A tryptophan sitting in a loop was the most distinctive residue at this site on a FeoA family protein from Eggerthellaceae. Around it lay strands and helices bearing aliphatic side chains and several charged residues. The binder was a nanobody, numbered here sequentially along its chain. All structures and outcomes below were computed from modelled interfaces, and none was measured.

Target sequence: MKLSDARTGSAHTITACHASGPARARLDSLGLVVGERVDVLSSSWAGLILEIKGSRLALCKAVADTMEVSA

Starting nanobody: QVQLVESGGGSVQAGGSLRLSCAASGNTGRIVELGWFRQAPGKEREGVAALDVDFGASYYADSVKGRFTVSLDNAKNTVYLQMNSLKPEDTALYYCAALVQIRSPGHRYPQFYYYWGQGTQVTVSA

The predicted pose of the binder on its target:
Amino acid sequence: MKLSDARTGSAHTITACHASGPARARLDSLGLVVGERVDVLSSSWAGLILEIKGSRLALCKAVADTMEVSA
Amino acid sequence: QVQLVESGGGSVQAGGSLRLSCAASGNTGRIVELGWFRQAPGKEREGVAALDVDFGASYYADSVKGRFTVSLDNAKNTVYLQMNSLKPEDTALYYCAALVQIRSPGHRYPQFYYYWGQGTQVTVSA
Repeated sequence: MKLSDARTGSAHTITACHASGPARARLDSLGLVVGERVDVLSSSWAGLILEIKGSRLALCKAVADTMEVSA
Repeated sequence: QVQLVESGGGSVQAGGSLRLSCAASGNTGRIVELGWFRQAPGKEREGVAALDVDFGASYYADSVKGRFTVSLDNAKNTVYLQMNSLKPEDTALYYCAALVQIRSPGHRYPQFYYYWGQGTQVTVSA
């Protein structure tokens, strides 16, 4: 499923990333890579607030659309 | 705290164009997302377009894709919404919104807050 469709309070494992170039490099630097667990703390139309490896970050829906997660 | 001031609303005939502006001011934290929401009478507020400041990526509601464009002028802290091929169903109060990241002393994690403008009316006549 797409990360952008994940619900508030859910947890998932990243299974694919379709971003390229600078966007991919920034996702990698934030630890948003295949195999990593993410907890969705908040999900809205505008974007997600995620927890990954004890850090919290915001990710807009356009970027979240490039990532797939386990159901 | 962040203050958001919208401008550029008005009345236009179907097929016309408008450009909305939203100036952000204040120095409370880092703006990570800027976007536009709208609310028509009797309906829930819905997202229209958003821009991720860090990634430069734009996101659009399906109903506006290909017609609306969101953009940012970093030097002026101003987000724009260019609205083309307007339809009567685009009639709504349009709000600017900002997601702001704040790091406070003594907190392990950054906090995230939404700030909202007062809105600017867009009316599209058939």

Each step made one substitution in the parent sequence, meaning the best design up to that point.

## Step 1: F55N

The binder's Phe55, in CDR2, lay against the target's Ala23, Arg26, Leu27, Leu30, Leu59 and Val63. Predicted binding after F55N was weaker, so the parent sequence stood. The variant could not be placed reliably on the target, probably because a small polar amide was a poor substitute for a ring in this largely hydrophobic pocket.

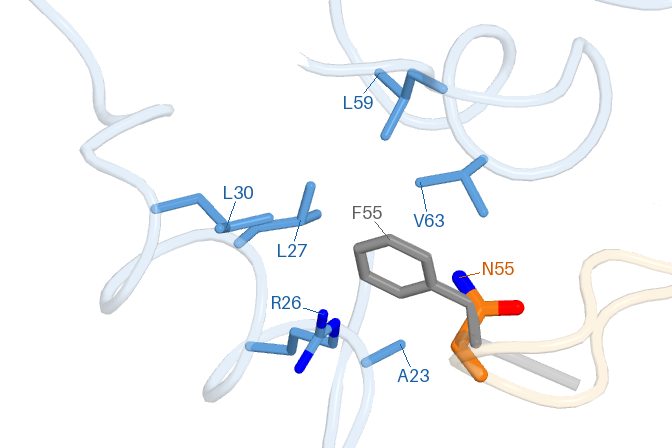
F55N laid onto the parent's pose, with the old side chain gray, the new one orange, and target residues including Leu27, Leu30 and Leu59 blue. Here and below, any dashes link polar atoms that lie close in one sampled model; the text goes by what most predictions agree on, which may be fewer bonds.

## Step 2: F112E

F112E put an acid in CDR3, where Phe112 had touched the target's Ile49, Arg56, Leu57 and Ala58. The computed call was worse, and the substitution was dropped. No dependable complex emerged. Glutamate might in principle have paired with Arg56, but the lost nonpolar surface apparently mattered more.

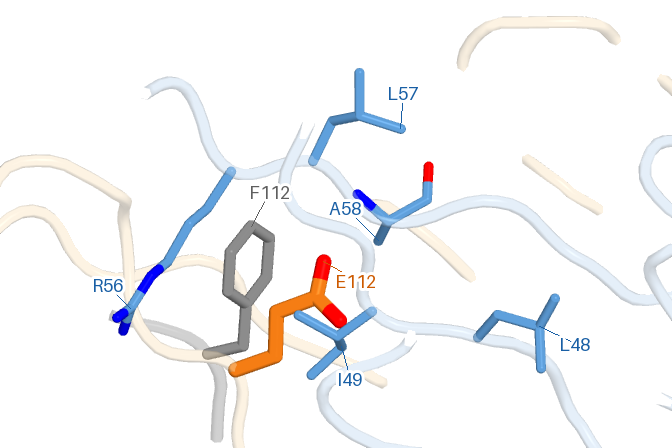
F112E overlaid on the parent's pose, beside target Leu48, Ile49, Arg56, Leu57 and Ala58.

## Step 3: L99F

Leu99 in CDR3 only grazed the target's Ala58. With L99F made, recognition of the target was expected to deteriorate, and leucine stayed. The binding geometry became uncertain, so there were no new contacts to explain the loss.

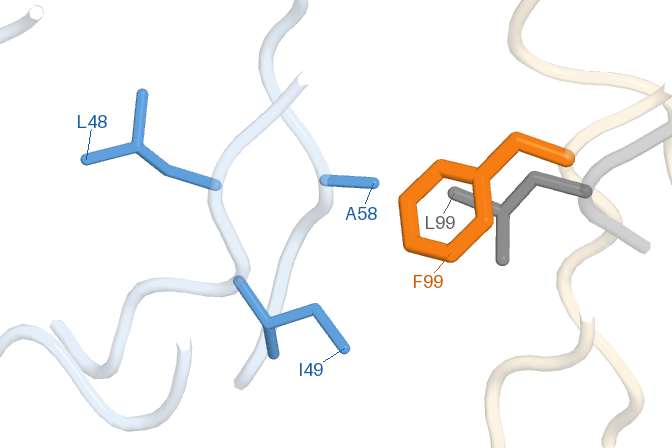
L99F with target Leu48, Ile49 and Ala58.

## Step 4: D52N

Asp52 in CDR2 rested against the target's Cys60 and hydrogen-bonded to its backbone. Modelled binding after D52N was weaker, and the parent sequence was kept. The variant had no trustworthy placement. Since the two side chains are nearly the same size, the likely cause was that an amide accepts hydrogen bonds less strongly than a carboxylate.

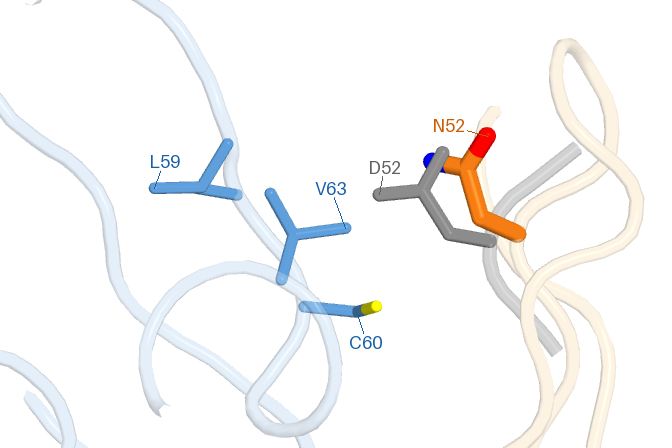
D52N superimposed on the parent's pose, near target Leu59, Cys60 and Val63.

## Step 5: E33F

E33F replaced Glu33 in CDR1, which had contacted the target's Ala46. The prediction called it about even, so it was not carried forward. The ring reached the target's Ala46, Gly47, Ala58, Leu59 and Cys60, and the binder's Pro110 picked up target Arg56. Fitting the bulky ring may have cost as much as the extra contact returned.

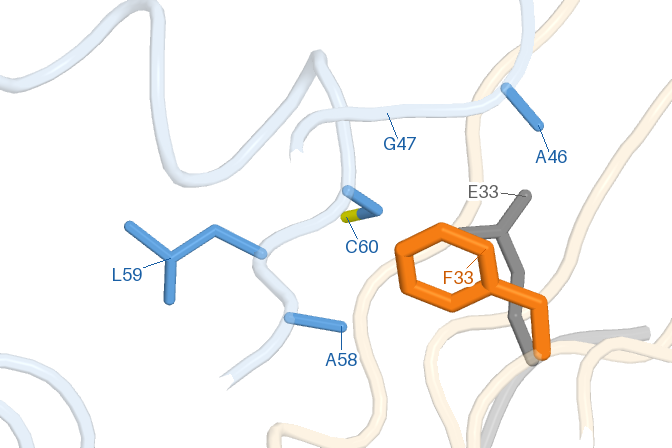
E33F among target Ala46, Gly47, Ala58, Leu59 and Cys60.

## Step 6: L99W

L99W put tryptophan where the binder's Leu99 had brushed target Ala58. Recognition was predicted to continue essentially unaltered, and the parent sequence stayed.

Trp99 met the target's Gly47, Leu48, Ile49 and Ala58, while binder Glu33 gained target Cys60 and binder Ala50 gained target Trp45. However, the binder's Asp52 lost its backbone hydrogen bond, and its Phe55 lost target Leu30. Gains and losses plausibly cancelled, though why tryptophan was tolerated where phenylalanine was not remained unclear.

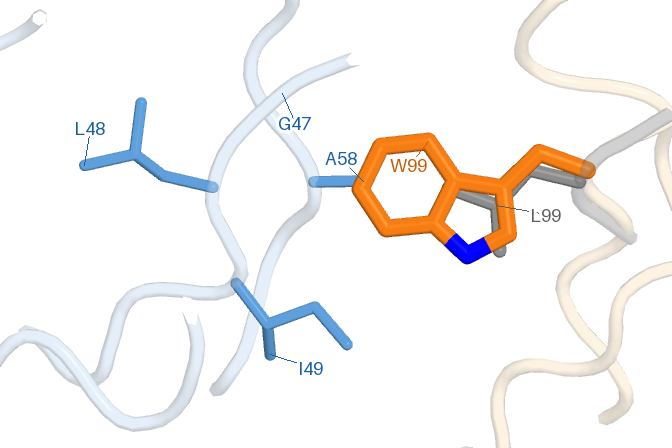
L99W with target Gly47, Leu48, Ile49 and Ala58.

## Step 7: L34V

Leu34 in CDR1 had no consistent contact with the target. Predicted binding after L34V was weaker, so leucine was retained. The complex was poorly defined, and contacts did not explain the result. This position usually points into the nanobody core, so a shorter side chain may have unsettled the neighbouring loops.

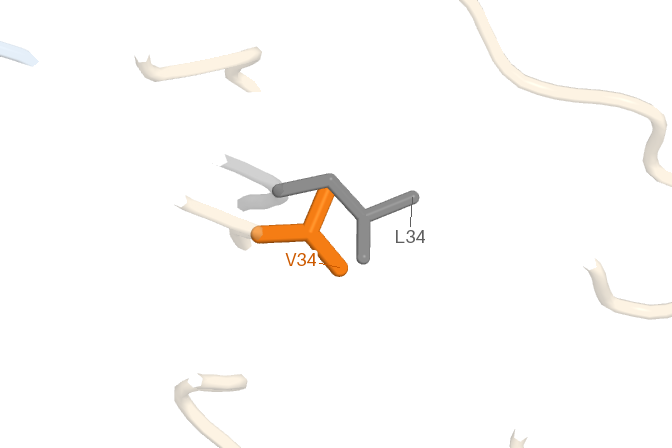
L34V, with no target residue near enough to be drawn.

## Step 8: E33I

E33I put a branched hydrocarbon in place of the binder's Glu33, next to target Ala46. The computed call was far better, and this became the parent sequence.

Ile33 settled against the target's Cys60, and the binder's Asp52 added a contact with target Val63. Removing a charge from a nonpolar patch probably helped, but phenylalanine had done that too, touching more of the target without benefit. The compact shape of isoleucine therefore seemed to matter as well.

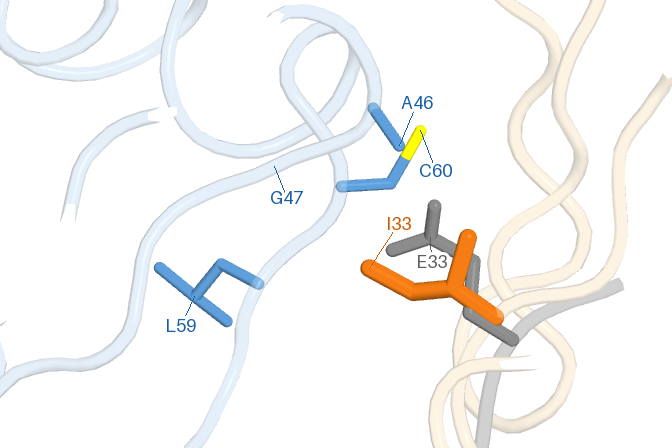
E33I with target Ala46, Gly47, Leu59 and Cys60.

## Step 9: D52N with Ile33 present

In the new parent sequence, Asp52 hydrogen-bonded to the target's Cys60 backbone and touched both Cys60 and Val63. With D52N made, recognition was expected to deteriorate sharply, and aspartate stayed.

Asn52 still touched Cys60 but lost the hydrogen bond and the Val63 contact. Nearby, the binder's Asp54 traded its salt bridge with target Arg26 for a backbone hydrogen bond. Together with step 4, this suggested that the Asp52 carboxylate helped position the CDR2 loop.

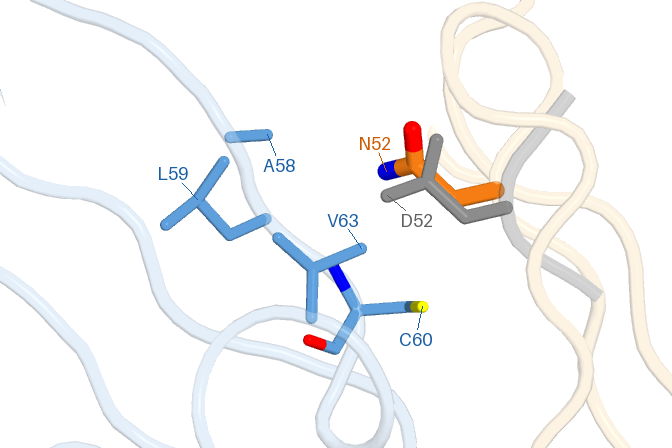
D52N with target Ala58, Leu59, Cys60 and Val63.

## Step 10: F55Q

The binder's Phe55 still occupied the pocket formed by target Ala23, Arg26, Leu27, Leu30, Leu59 and Val63. Computed binding after F55Q was far weaker, and the substitution was discarded. No convincing bound arrangement was found. Glutamine is longer than asparagine but similarly polar, so the pocket appeared to need hydrophobic bulk.

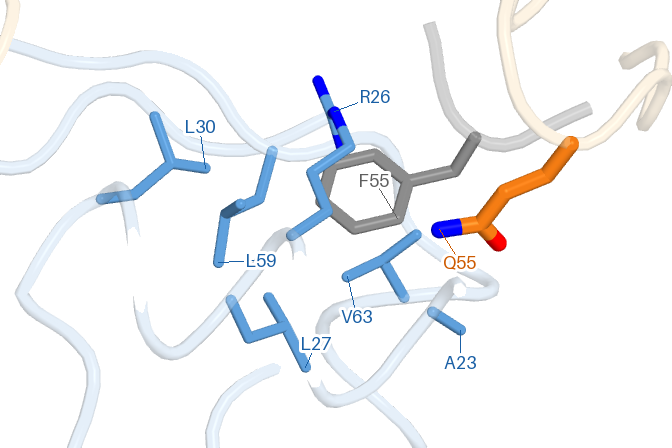
F55Q among target Ala23, Arg26, Leu27, Leu30, Leu59 and Val63.

## Step 11: Y114W

Y114W replaced Tyr114 in CDR3, which in this parent sequence hydrogen-bonded to the target's Ser44. The predicted call was better, and Trp114 was carried forward with Ile33. The indole gave up that bond and leaned on target Ala46. A surface hydrogen bond competes with water, so covering a nonpolar spot may have been worth more.

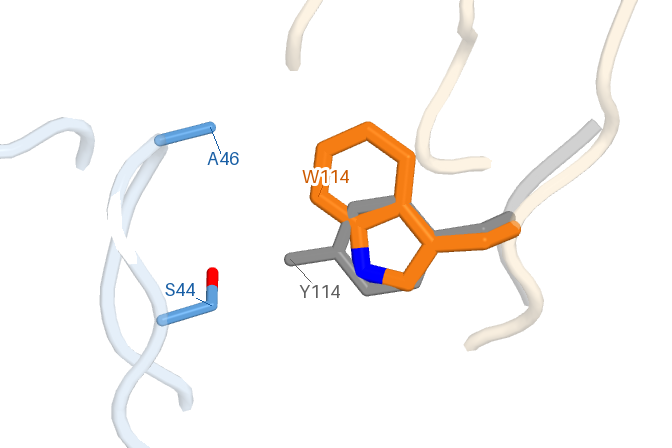
Y114W beside target Ser44 and Ala46.

## Step 12: Y59L

Tyr59 in CDR2 lay across the target's Trp45, Lys61 and Ala62. With Y59L made, recognition was predicted to improve, and Leu59 joined the parent sequence.

Leucine kept Trp45 and exchanged the helix residues Lys61 and Ala62 for Ala46 in the target's loop. Binder Val32 gained target Ala58, and binder Ile33 gained Ala46 as binder Ala50 lost it. The smaller side chain perhaps let CDR1 sit more snugly.

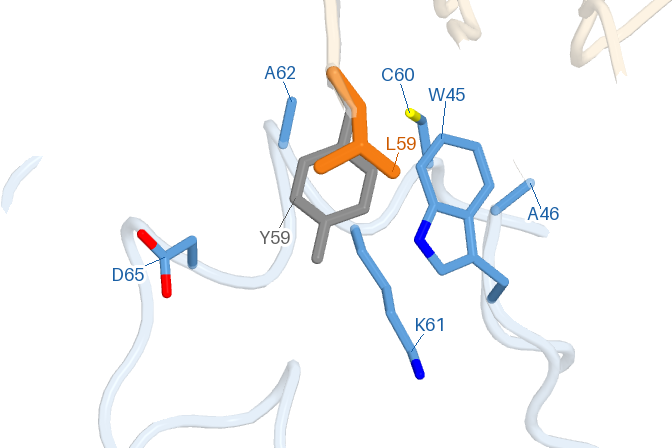
Y59L with target residues including Trp45, Ala46, Lys61 and Ala62.

## Step 13: F112R

The binder's Phe112 still covered target Ile49, Arg56, Leu57 and Ala58. Modelled binding after F112R was far weaker, so phenylalanine remained. The variant found no reliable orientation. Repulsion from Arg56 could have contributed, but glutamate had also fared worse here, making loss of the hydrophobic ring the simpler explanation for both.

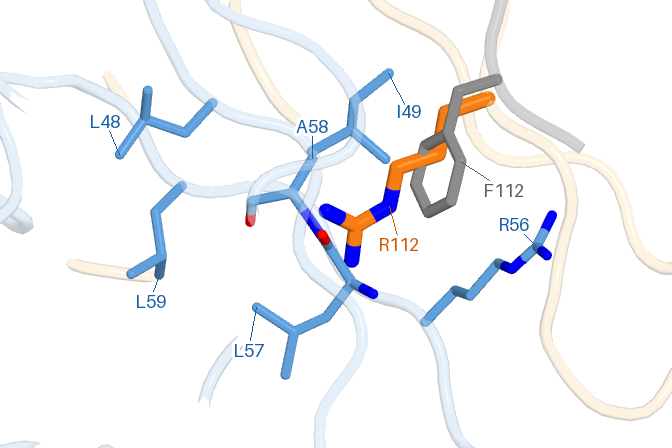
F112R laid onto the parent's pose, near target residues including Ile49, Arg56, Leu57 and Ala58.

## Step 14: L59F

L59F put a ring where the binder's Leu59 had touched target Trp45 and Ala46. The computed call was far worse, and leucine was kept.

Phe59 contacted target Trp45, Lys61 and Ala62, just as tyrosine had. Binder Val32 lost target Ala58, and binder Asp54 lost its salt bridge to target Arg26. The binder's Arg30 no longer sat near that like-charged arginine, but any relief evidently did not compensate. Both aromatics trailed leucine, suggesting that a ring here shifted how the nanobody sat.

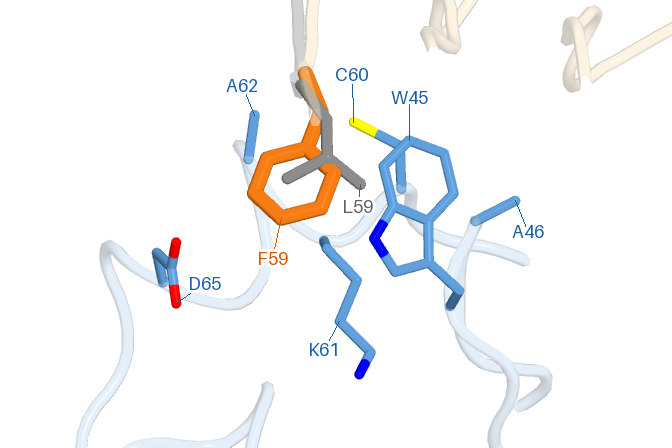
L59F with target residues including Trp45, Ala46, Lys61 and Ala62.

## Step 15: I33R

Ile33 in CDR1 now touched the target's Ala46 and Cys60. With I33R made, recognition was expected to deteriorate greatly, and the parent sequence stood. The complex was too uncertain to assign contacts. A long, charged side chain presumably fitted badly in a spot that had favored isoleucine over both glutamate and phenylalanine.

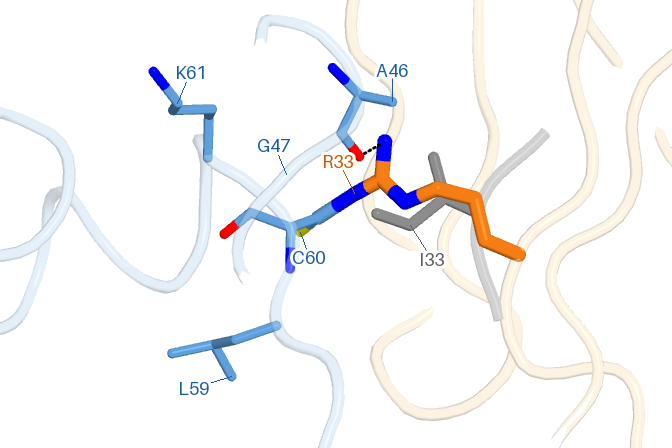
I33R overlaid on the parent's pose, near target Ala46, Gly47, Leu59, Cys60 and Lys61.

## Step 16: Y109L

Tyr109 in CDR3 lay along the target's Arg56. Predicted binding after Y109L was about the same, so the substitution was not adopted. Leu109 kept the Arg56 contact and added target Ser55, which implied that neither the ring nor its hydroxyl was essential there.

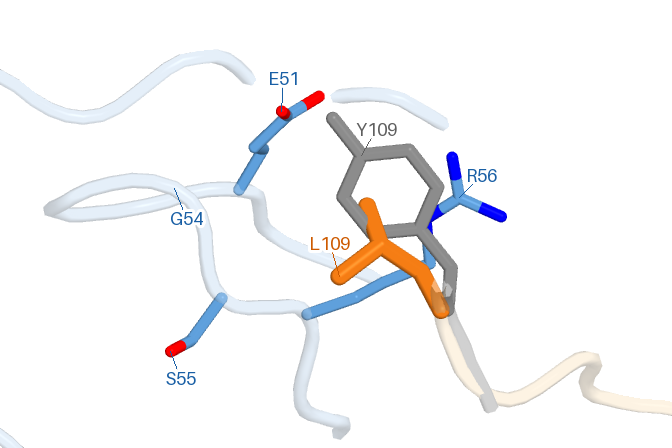
Y109L with target Glu51, Gly54, Ser55 and Arg56.

## The resulting design

The best design carried E33I, Y59L and Y114W. It was predicted to bind far better than the starting nanobody, and its interface was modelled with confidence.

Final nanobody: QVQLVESGGGSVQAGGSLRLSCAASGNTGRIVILGWFRQAPGKEREGVAALDVDFGASLYADSVKGRFTVSLDNAKNTVYLQMNSLKPEDTALYYCAALVQIRSPGHRYPQFYWYWGQGTQVTVSA

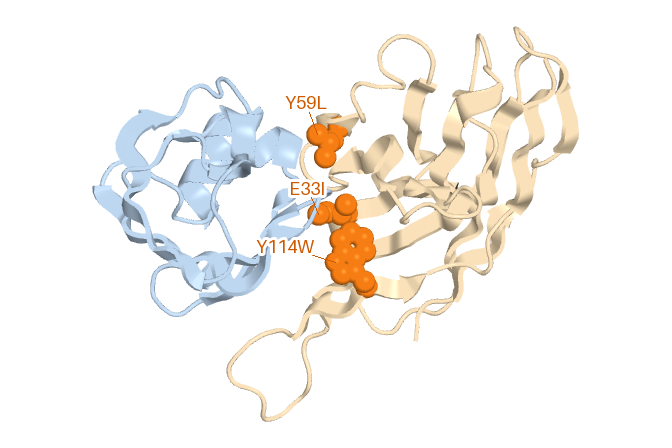
The whole final complex, with the target pale blue, the binder pale orange, and the side chains changed by E33I, Y59L and Y114W as orange spheres.

## What this target wanted

The predictions favored two phenylalanine anchors on the binder: Phe55 in the leucine-lined pocket, and Phe112 over the target's Ile49 and Arg56 to Ala58. They also favored aspartate at binder position 52, hydrogen-bonded to the target's Cys60 backbone. The salt bridge from binder Asp54 to target Arg26 disappeared in two much poorer variants, although it was never tested by itself.

Around the target's Trp45, Ala46 and Cys60, the predictions preferred hydrophobic side chains of particular shapes: isoleucine at binder position 33, leucine at 59 and tryptophan at 114. Position 109 accepted tyrosine or leucine, and enlarging 99 brought no gain.

The changes to avoid, on these predictions, were polar amides at 52 or 55, charges at 33 or 112, an aromatic ring at 59, phenylalanine at 99 and valine at 34. Touching more of the target was not enough by itself, and the favored substitutions improved the nonpolar fit while leaving the CDR2 anchoring contacts intact.